The target is a bacterial Rib/alpha-like domain-containing protein.

Target sequence: EIKVPVTVGEQPQTDQYDPEAGSIKKPYGEPTTEDEVTNEVTIPGYPEDGEQPTLKVKDPSELPDGNTPGTTEVTVEVTYPDGTKDEIKVPVTVGEQPQTDQYDPEAGSIKKPYGEPTTEDEVTNEVT

Starting minibinder sequence: PSEEELYDIGMRAFEDYFRERGVDVENLPEHVRERIDAEIRMDVELAGIFDGEEQFVRVLRADARNIYQPYKAQ

Predicted starting complex, target first:
Amino acid sequence: EIKVPVTVGEQPQTDQYDPEAGSIKKPYGEPTTEDEVTNEVTIPGYPEDGEQPTLKVKDPSELPDGNTPGTTEVTVEVTYPDGTKDEIKVPVTVGEQPQTDQYDPEAGSIKKPYGEPTTEDEVTNEVT
Amino acid sequence: PSEEELYDIGMRAFEDYFRERGVDVENLPEHVRERIDAEIRMDVELAGIFDGEEQFVRVLRADARNIYQPYKAQ
């Protein structure tokens, strides 16, 4: 097996790089913006100097409005300077609706604001 | 596929992600392994909304990245 430096023709940048993304966790009721999604995408090994790829949400209707708990995927299109394109899906998880707004505070709310339920903080103290 | 089979698929996705970066999941501190276990179980409970095993694995690898990044930074 012989490794030859590849100096032949222009290897498409989509073949040279593989985008990577993490998952996004959102509180209930908070819409997810295109910027939040594209900011989760990184391209390992891509030079920091020079012309950078363009990242866009391919279908903005995929952006969660925050009203449906669960996980969906948002497709990001990566357009490299050589014109080739790649796609990556960014999972966005919307949390459950907070329960503290559903009943009389006099009954003792045990829920913190949405997005951070923890049982060790559920003492008898009433906190909004 | 049973919940146990889904869990095994998810754990393999986590192990693959970490191994690609030189880390063996079995050597992680217990609290990190517990976070991994909890994340996989959450995704297994949501598996019905995924479009097949390929999407499930993509979600699990994205979750692995979220756990790996803070661990690596320490």

All structures and binding outcomes here come from computation, not from measurement.

Should Q to E at position 55 of the binder give worse predicted binding than the template, meaning the best design so far?

Result: Yes, worse. The mutation swaps a neutral amide for a negative charge in helix 3. Neither design has a reliably modelled placement on the target, so contacts cannot explain the decline. The starting design remains the template.

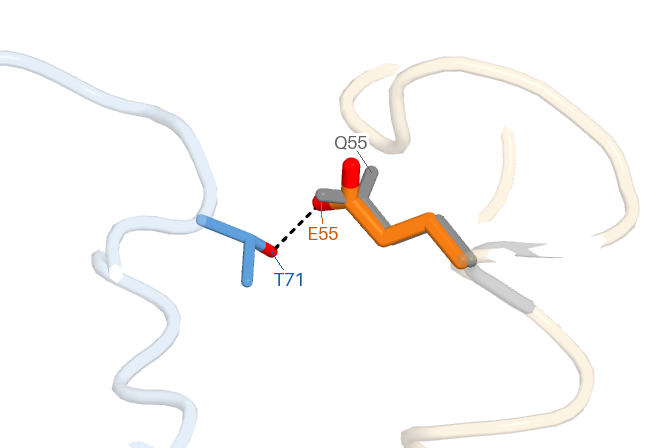
Q to E at position 55 near target T71, with the old binder overlaid on the new pose, the old side chain gray, the new one orange and the target blue. In every panel, a dashed line is a polar contact in that particular model; the discussion ignores those that don't recur across predictions.

Is R to Y at position 58, with V to I at position 59, predicted to be affinity-enhancing, affinity-reducing or affinity-neutral?

Result: About neutral. Helix 3 trades a positive charge for an aromatic ring and gains a methyl group next door. The binder's placement stays uncertain, and neither mutation is kept.

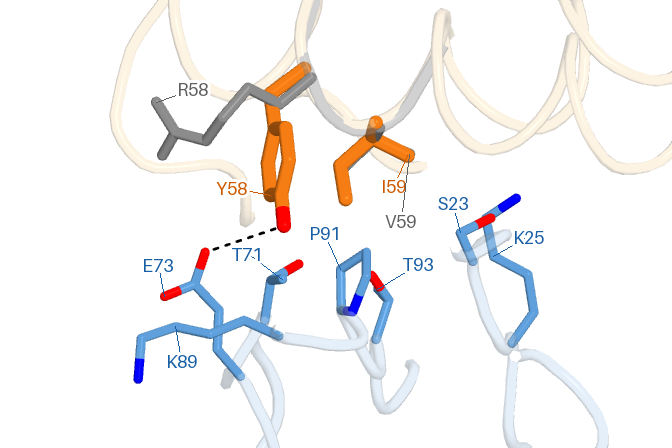
R to Y at position 58 and V to I at position 59, overlaid near target T71, E73 and P91.

With R to D at position 58, is the binder expected to hold the target less or more avidly than the template?

Result: Less avidly. A short acid replaces a long base, which might sit poorly against so acidic a target. Without a trustworthy pose that is only a guess, and the template stands.

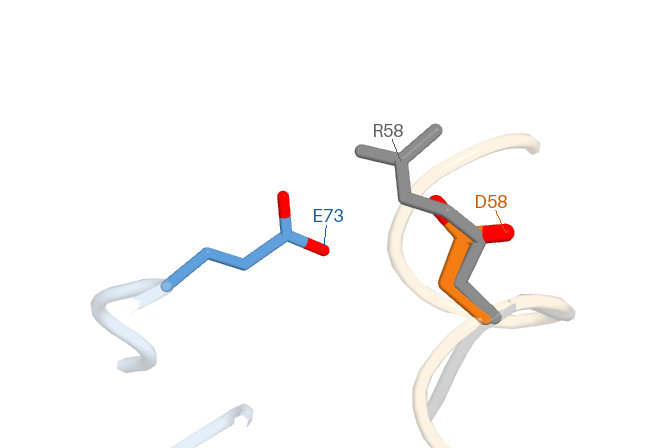
R to D at position 58, overlaid near target E73.

Should A to V at position 62 weaken predicted binding?

Result: Yes. Valine is bulkier than alanine and less suited to a helix, either of which could matter here in helix 3. There are still no dependable contacts to compare, and alanine stays.

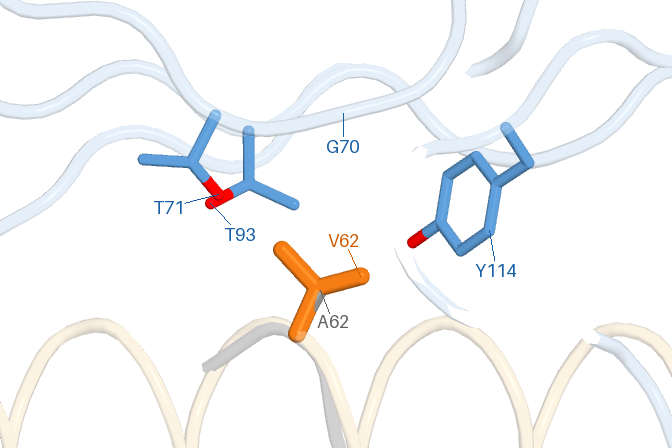
A to V at position 62, overlaid near target G70, T71 and T93.

How would you classify the predicted effect of E to Y at position 39, I to V at position 49 and R to V at position 58 together?

Result: Affinity-reducing. The set removes a charge and shortens a hydrophobic side chain in helix 2, and removes another charge in helix 3. No clear pose emerges, no single mutation can be blamed, and all are dropped.

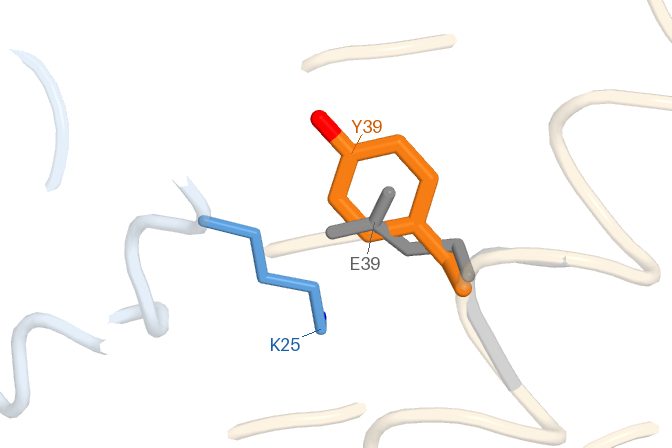
E to Y at position 39, overlaid near target K25.

Does R to E at position 65, with Q to N at position 69, make modelled binding less or more avid?

Result: Less avid. These mutations reverse a charge and shorten an amide late in helix 3. The model again cannot place the binder with confidence, so the cause is unclear and the template is unchanged.

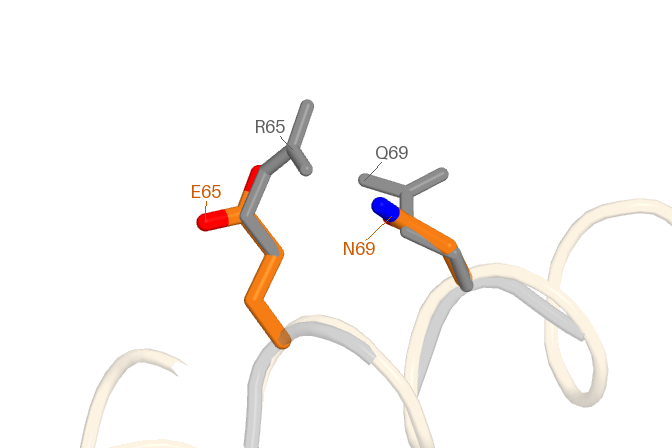
R to E at position 65 and Q to N at position 69, overlaid, with no target residue close enough to draw.

Is R to F at position 58 expected to bind worse than the template?

Result: No, far better. The binder now adopts a well-defined pose, in which its F58 lies against target E73, K89 and P91. A proline ring and the carbon stretches of two long side chains offer a nonpolar surface, which plausibly helps the phenyl ring settle. This variant becomes the template.

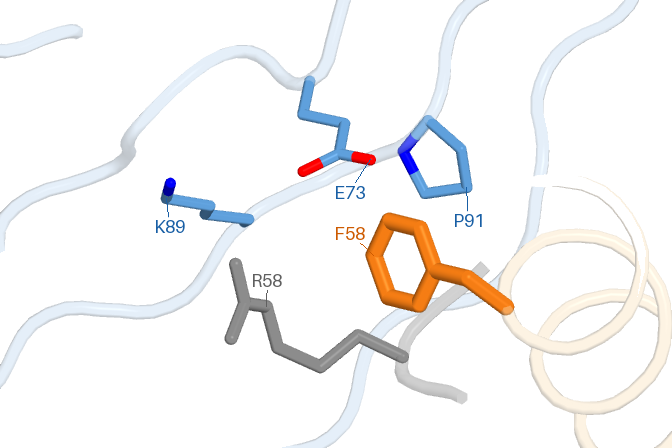
R to F at position 58, beside target E73, K89 and P91.

Would you predict R to N at position 65 to be enhancing, reducing or neutral for affinity?

Result: Strongly reducing. In the template, binder R65 rests on the target's E20, A21 and G22 loop and hydrogen-bonds to the backbone of target E40. With asparagine the pose becomes uncertain, suggesting that this template relies on arginine's reach. Arginine is retained for the next round.

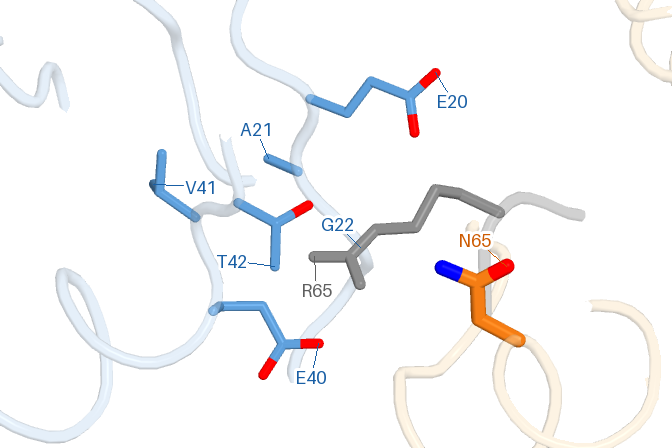
R to N at position 65, laid onto the template's pose near target E20, A21, G22 and E40.

With F to Y at position 58 and N to D at position 66, is predicted binding less or more avid?

Result: Much less avid. Binder F58 had covered the patch around target P91, while binder N66 touched target G22 and hydrogen-bonded to the backbone of S23. The variant has no dependable pose. Either the added hydroxyl or the new negative charge could be responsible, and both are discarded.

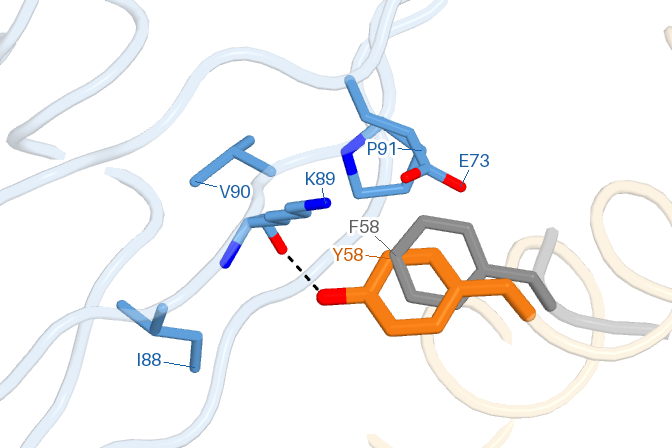
F to Y at position 58, beside target E73, K89 and P91.

Should I to V at position 67, with K to R at position 72, lower predicted affinity?

Result: No, it should rise. Neither helix 3 position makes lasting contact with the target before or after, and a salt bridge from binder E39 to target K25 disappears. The contacts do not explain the gain, but both mutations enter the template.

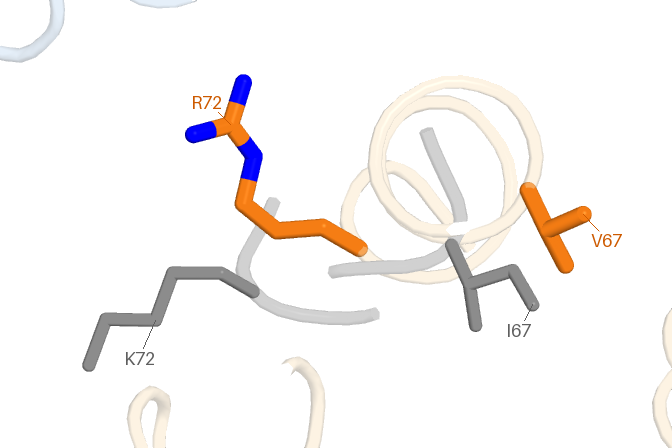
I to V at position 67 and K to R at position 72, with no target residue close enough to draw.

Which predicted category fits I to L at position 49 with R to N at position 65: enhancing, reducing or neutral?

Result: Reducing, by a wide margin. Binder I49 had leaned on target G70 and E96. Binder R65, besides covering the E20 to G22 loop, had a salt bridge and a backbone hydrogen bond with target E40 and a hydrogen bond to T42. The pose is no longer reliable. Round 8 makes the loss of arginine the likelier cause, and the template stands.

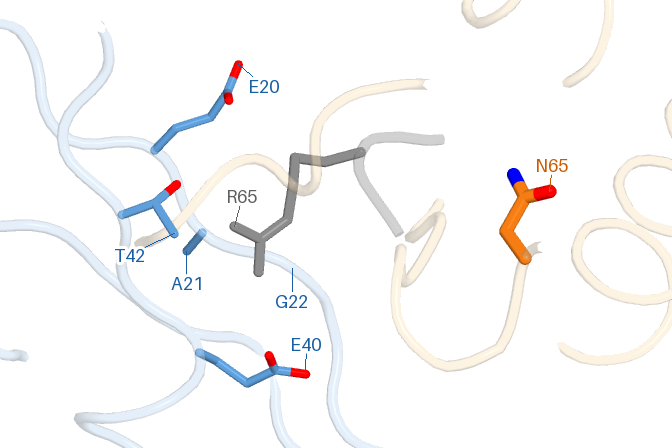
R to N at position 65, laid onto the template's pose near target E20, E40 and T42.

Does L to H at position 46, with V to T at position 59, give less or more avid binding in the model?

Result: Far less avid. Binder L46 in helix 2 had packed against target K25, while binder V59 only grazed S23, K25, T71, P91 and T93. Both mutations put polar groups where there was hydrocarbon, which may be why the pose becomes uncertain. Their effects cannot be separated, and neither is kept.

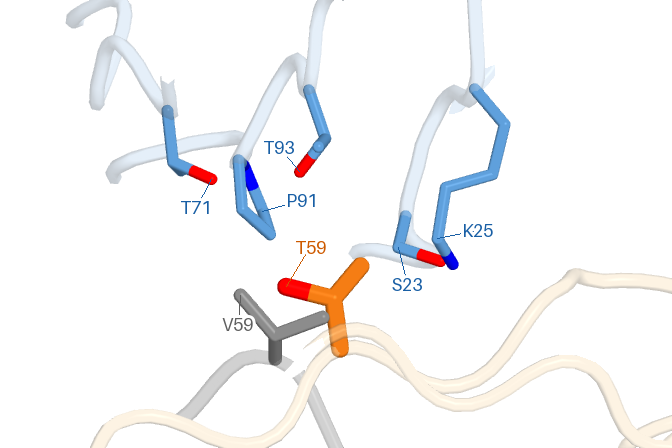
V to T at position 59, laid onto the template's pose near target S23, K25, T71, P91 and T93.

Is I to L at position 49, with F to R at position 58, predicted to bind worse than the template?

Result: No, better. Binder L49 keeps isoleucine's contacts with target G70 and E96, adds P69 and T93, and forms backbone hydrogen bonds with T71. Binder R58 gives up the ring's packing for a salt bridge with target E73.

Elsewhere, binder V59 settles onto target P91, while three binder contacts lapse: M42 with target K25, Q55 with the T71 backbone, and R65 with G22. The starting design also had R58, so its value appears to depend on the surrounding sequence. Both mutations are carried forward and share the credit.

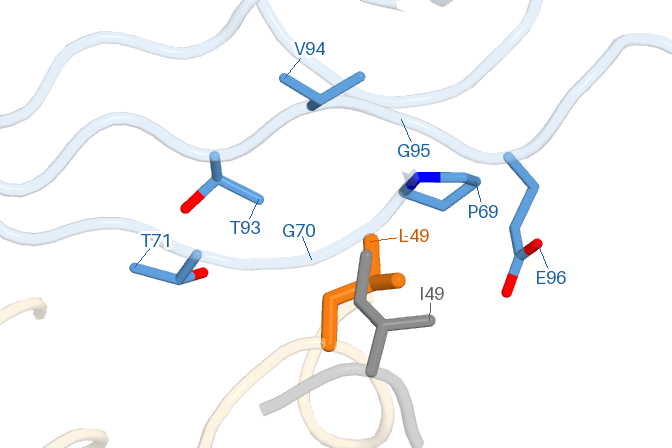
I to L at position 49, beside target P69, G70, T71, T93 and E96.

Are F to W at position 50 and D to G at position 63 together expected to enhance affinity, reduce it or leave it alone?

Result: To reduce it sharply. Binder F50, in a loop, had rested on target T93, and binder D63 had a hydrogen bond to target S23 and a salt bridge with K25. Glycine can make neither side-chain bond and may loosen helix 3, while tryptophan may be too large. No clear pose survives, and the pair is dropped.

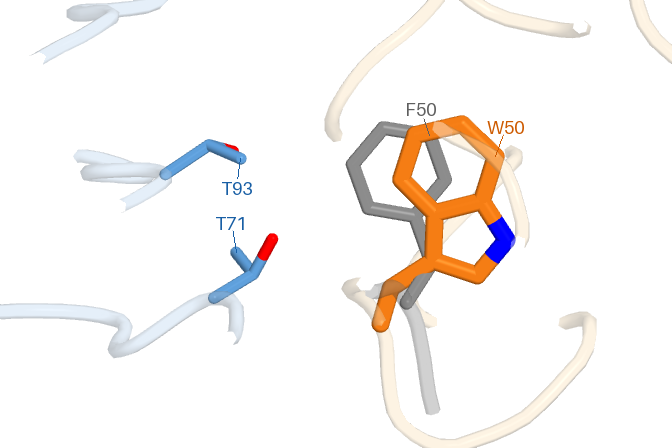
F to W at position 50, beside target T71 and T93.

With A to L at position 62, is computed binding less or more avid?

Result: Much less avid. Leucine touches the same target residues as alanine: G22, S23 and P91. However, binder Y17 and R21 lose their bonds to target E20, and binder R65 leaves A21. New contacts, from binder M42 to target K25 and from R65 to E20, evidently do not compensate. Since valine also did worse here, the site probably has room only for a small side chain. Alanine stays.

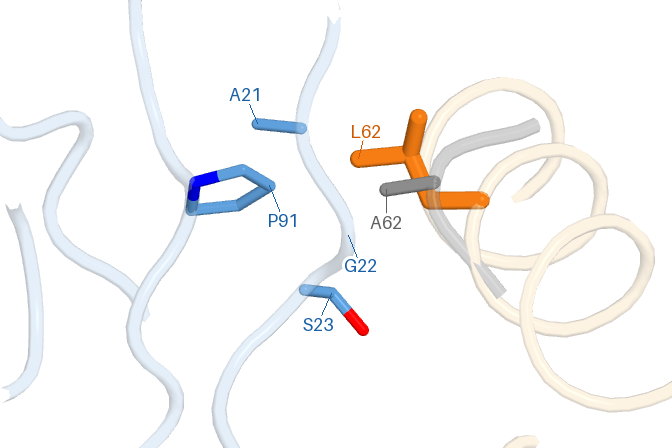
A to L at position 62, beside target A21, G22, S23 and P91.

Should E to D at position 54, R to N at position 65 and P to A at position 70 together worsen predicted binding?

Result: No, they should improve it. Binder N65 gives up arginine's contacts with target E20, E40 and T42, but stays against A21 and hydrogen-bonds to its backbone. Binder N66 gains a hydrogen bond to target E40, and binder M42 packs on K25.

Positions 54 and 70 have no stable target contact either way, although removing a proline may steady the end of helix 3. Asparagine at 65 accompanied large losses in rounds 8 and 11, so its effect seems to depend on context. All three mutations join the template, with none singled out.

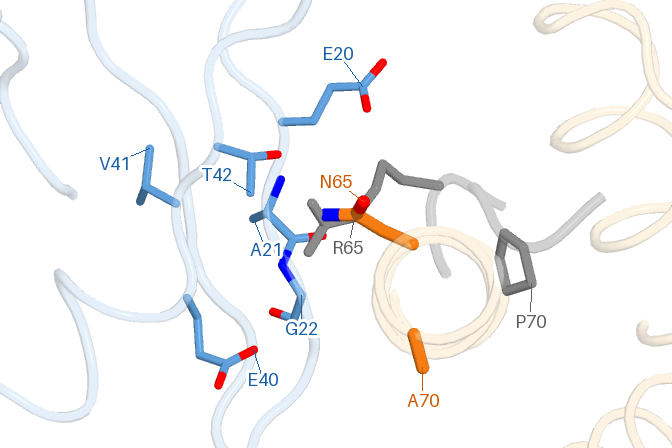
R to N at position 65 and P to A at position 70, with target E20, A21, G22, E40 and T42.

How would you classify V to I at position 59 by predicted affinity?

Result: Roughly neutral. Isoleucine keeps valine's contact with target P91 and also reaches T71, while binder L49 picks up target G95. The extra methyl group seems to fit without adding much, so valine is retained.

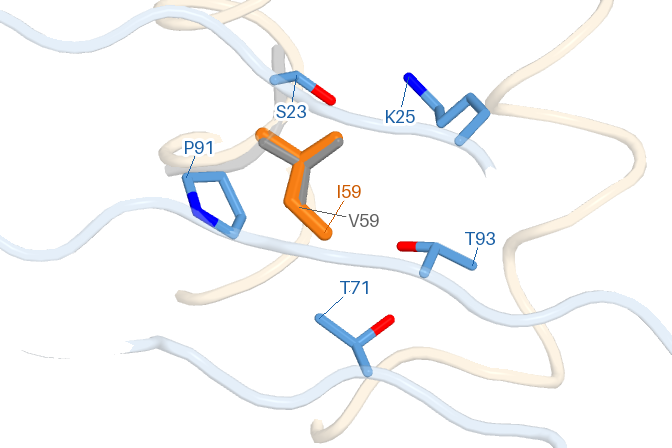
V to I at position 59, beside target T71, P91 and T93.

Is Q to M at position 69 expected to make binding less or more avid?

Result: About equally avid. Glutamine only brushes target T42, whereas the less polar methionine packs against it. Binder N65 trades its hydrogen bond to the target's A21 backbone for bonds to E20 and the G22 backbone. The rearrangement brings no clear benefit, and the template is unchanged.

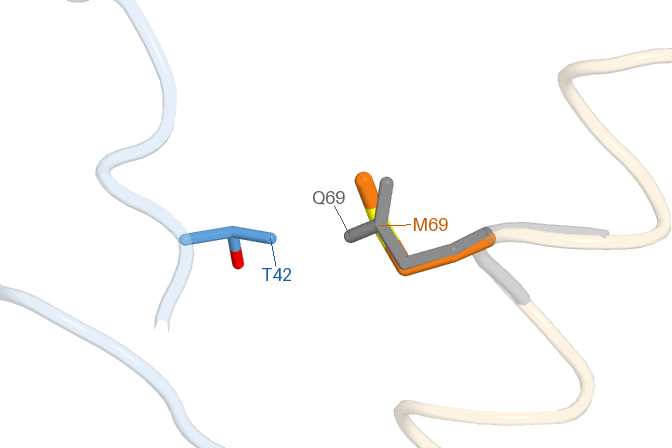
Q to M at position 69, beside target T42.

The best design overall comes from round 16, with a confidently modelled interface and far better predicted binding than the start. It carries I to L at position 49, E to D at 54, R to N at 65, I to V at 67, P to A at 70 and K to R at 72.

Final minibinder sequence: PSEEELYDIGMRAFEDYFRERGVDVENLPEHVRERIDAEIRMDVELAGLFDGEDQFVRVLRADANNVYQAYRAQ

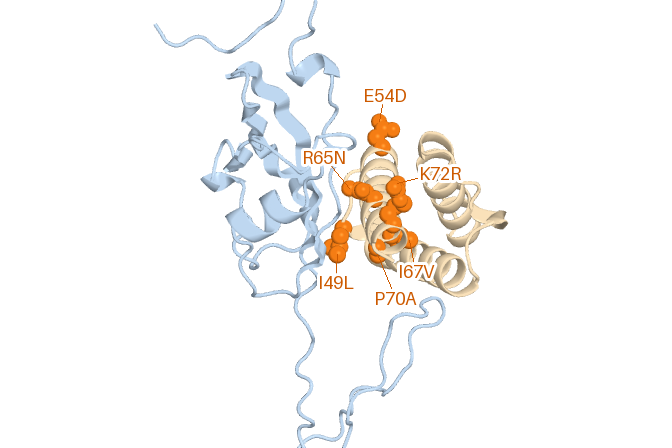
The final complex, with the target pale blue, the binder pale orange and side chains that differ from the start as orange spheres.

The predictions favor a binder with a compact nonpolar centre. A small A62 fits against target G22, S23 and P91, and valine or isoleucine at 59 covers P91. Binder L49 and F50 lie on the target's P69 to T71 stretch and T93, while binder M42 and L46 flank target K25.

Around that centre, the favored side chains match the target's polar groups. The acidic binder residues D43 and D63 pair with target K25, binder Y17 and R21 engage target E20, and binder Q55 and R58 engage target E73. The amides of binder N65 and N66 bond to the target backbone at A21 and S23, with N66 also reaching E40. Positions 58 and 65 depend on context, each accepting either arginine or one alternative, phenylalanine and asparagine respectively, in a suitable template.

The predictions argue against bulk at 62 and, from the starting design alone, against acids at 55 or 58. Less certainly, because these came in pairs, they disfavor polar residues at 46 and 59, tryptophan at 50, glycine at 63 and aspartate at 66. Extra packing at 59 or 69 does not by itself improve predicted binding.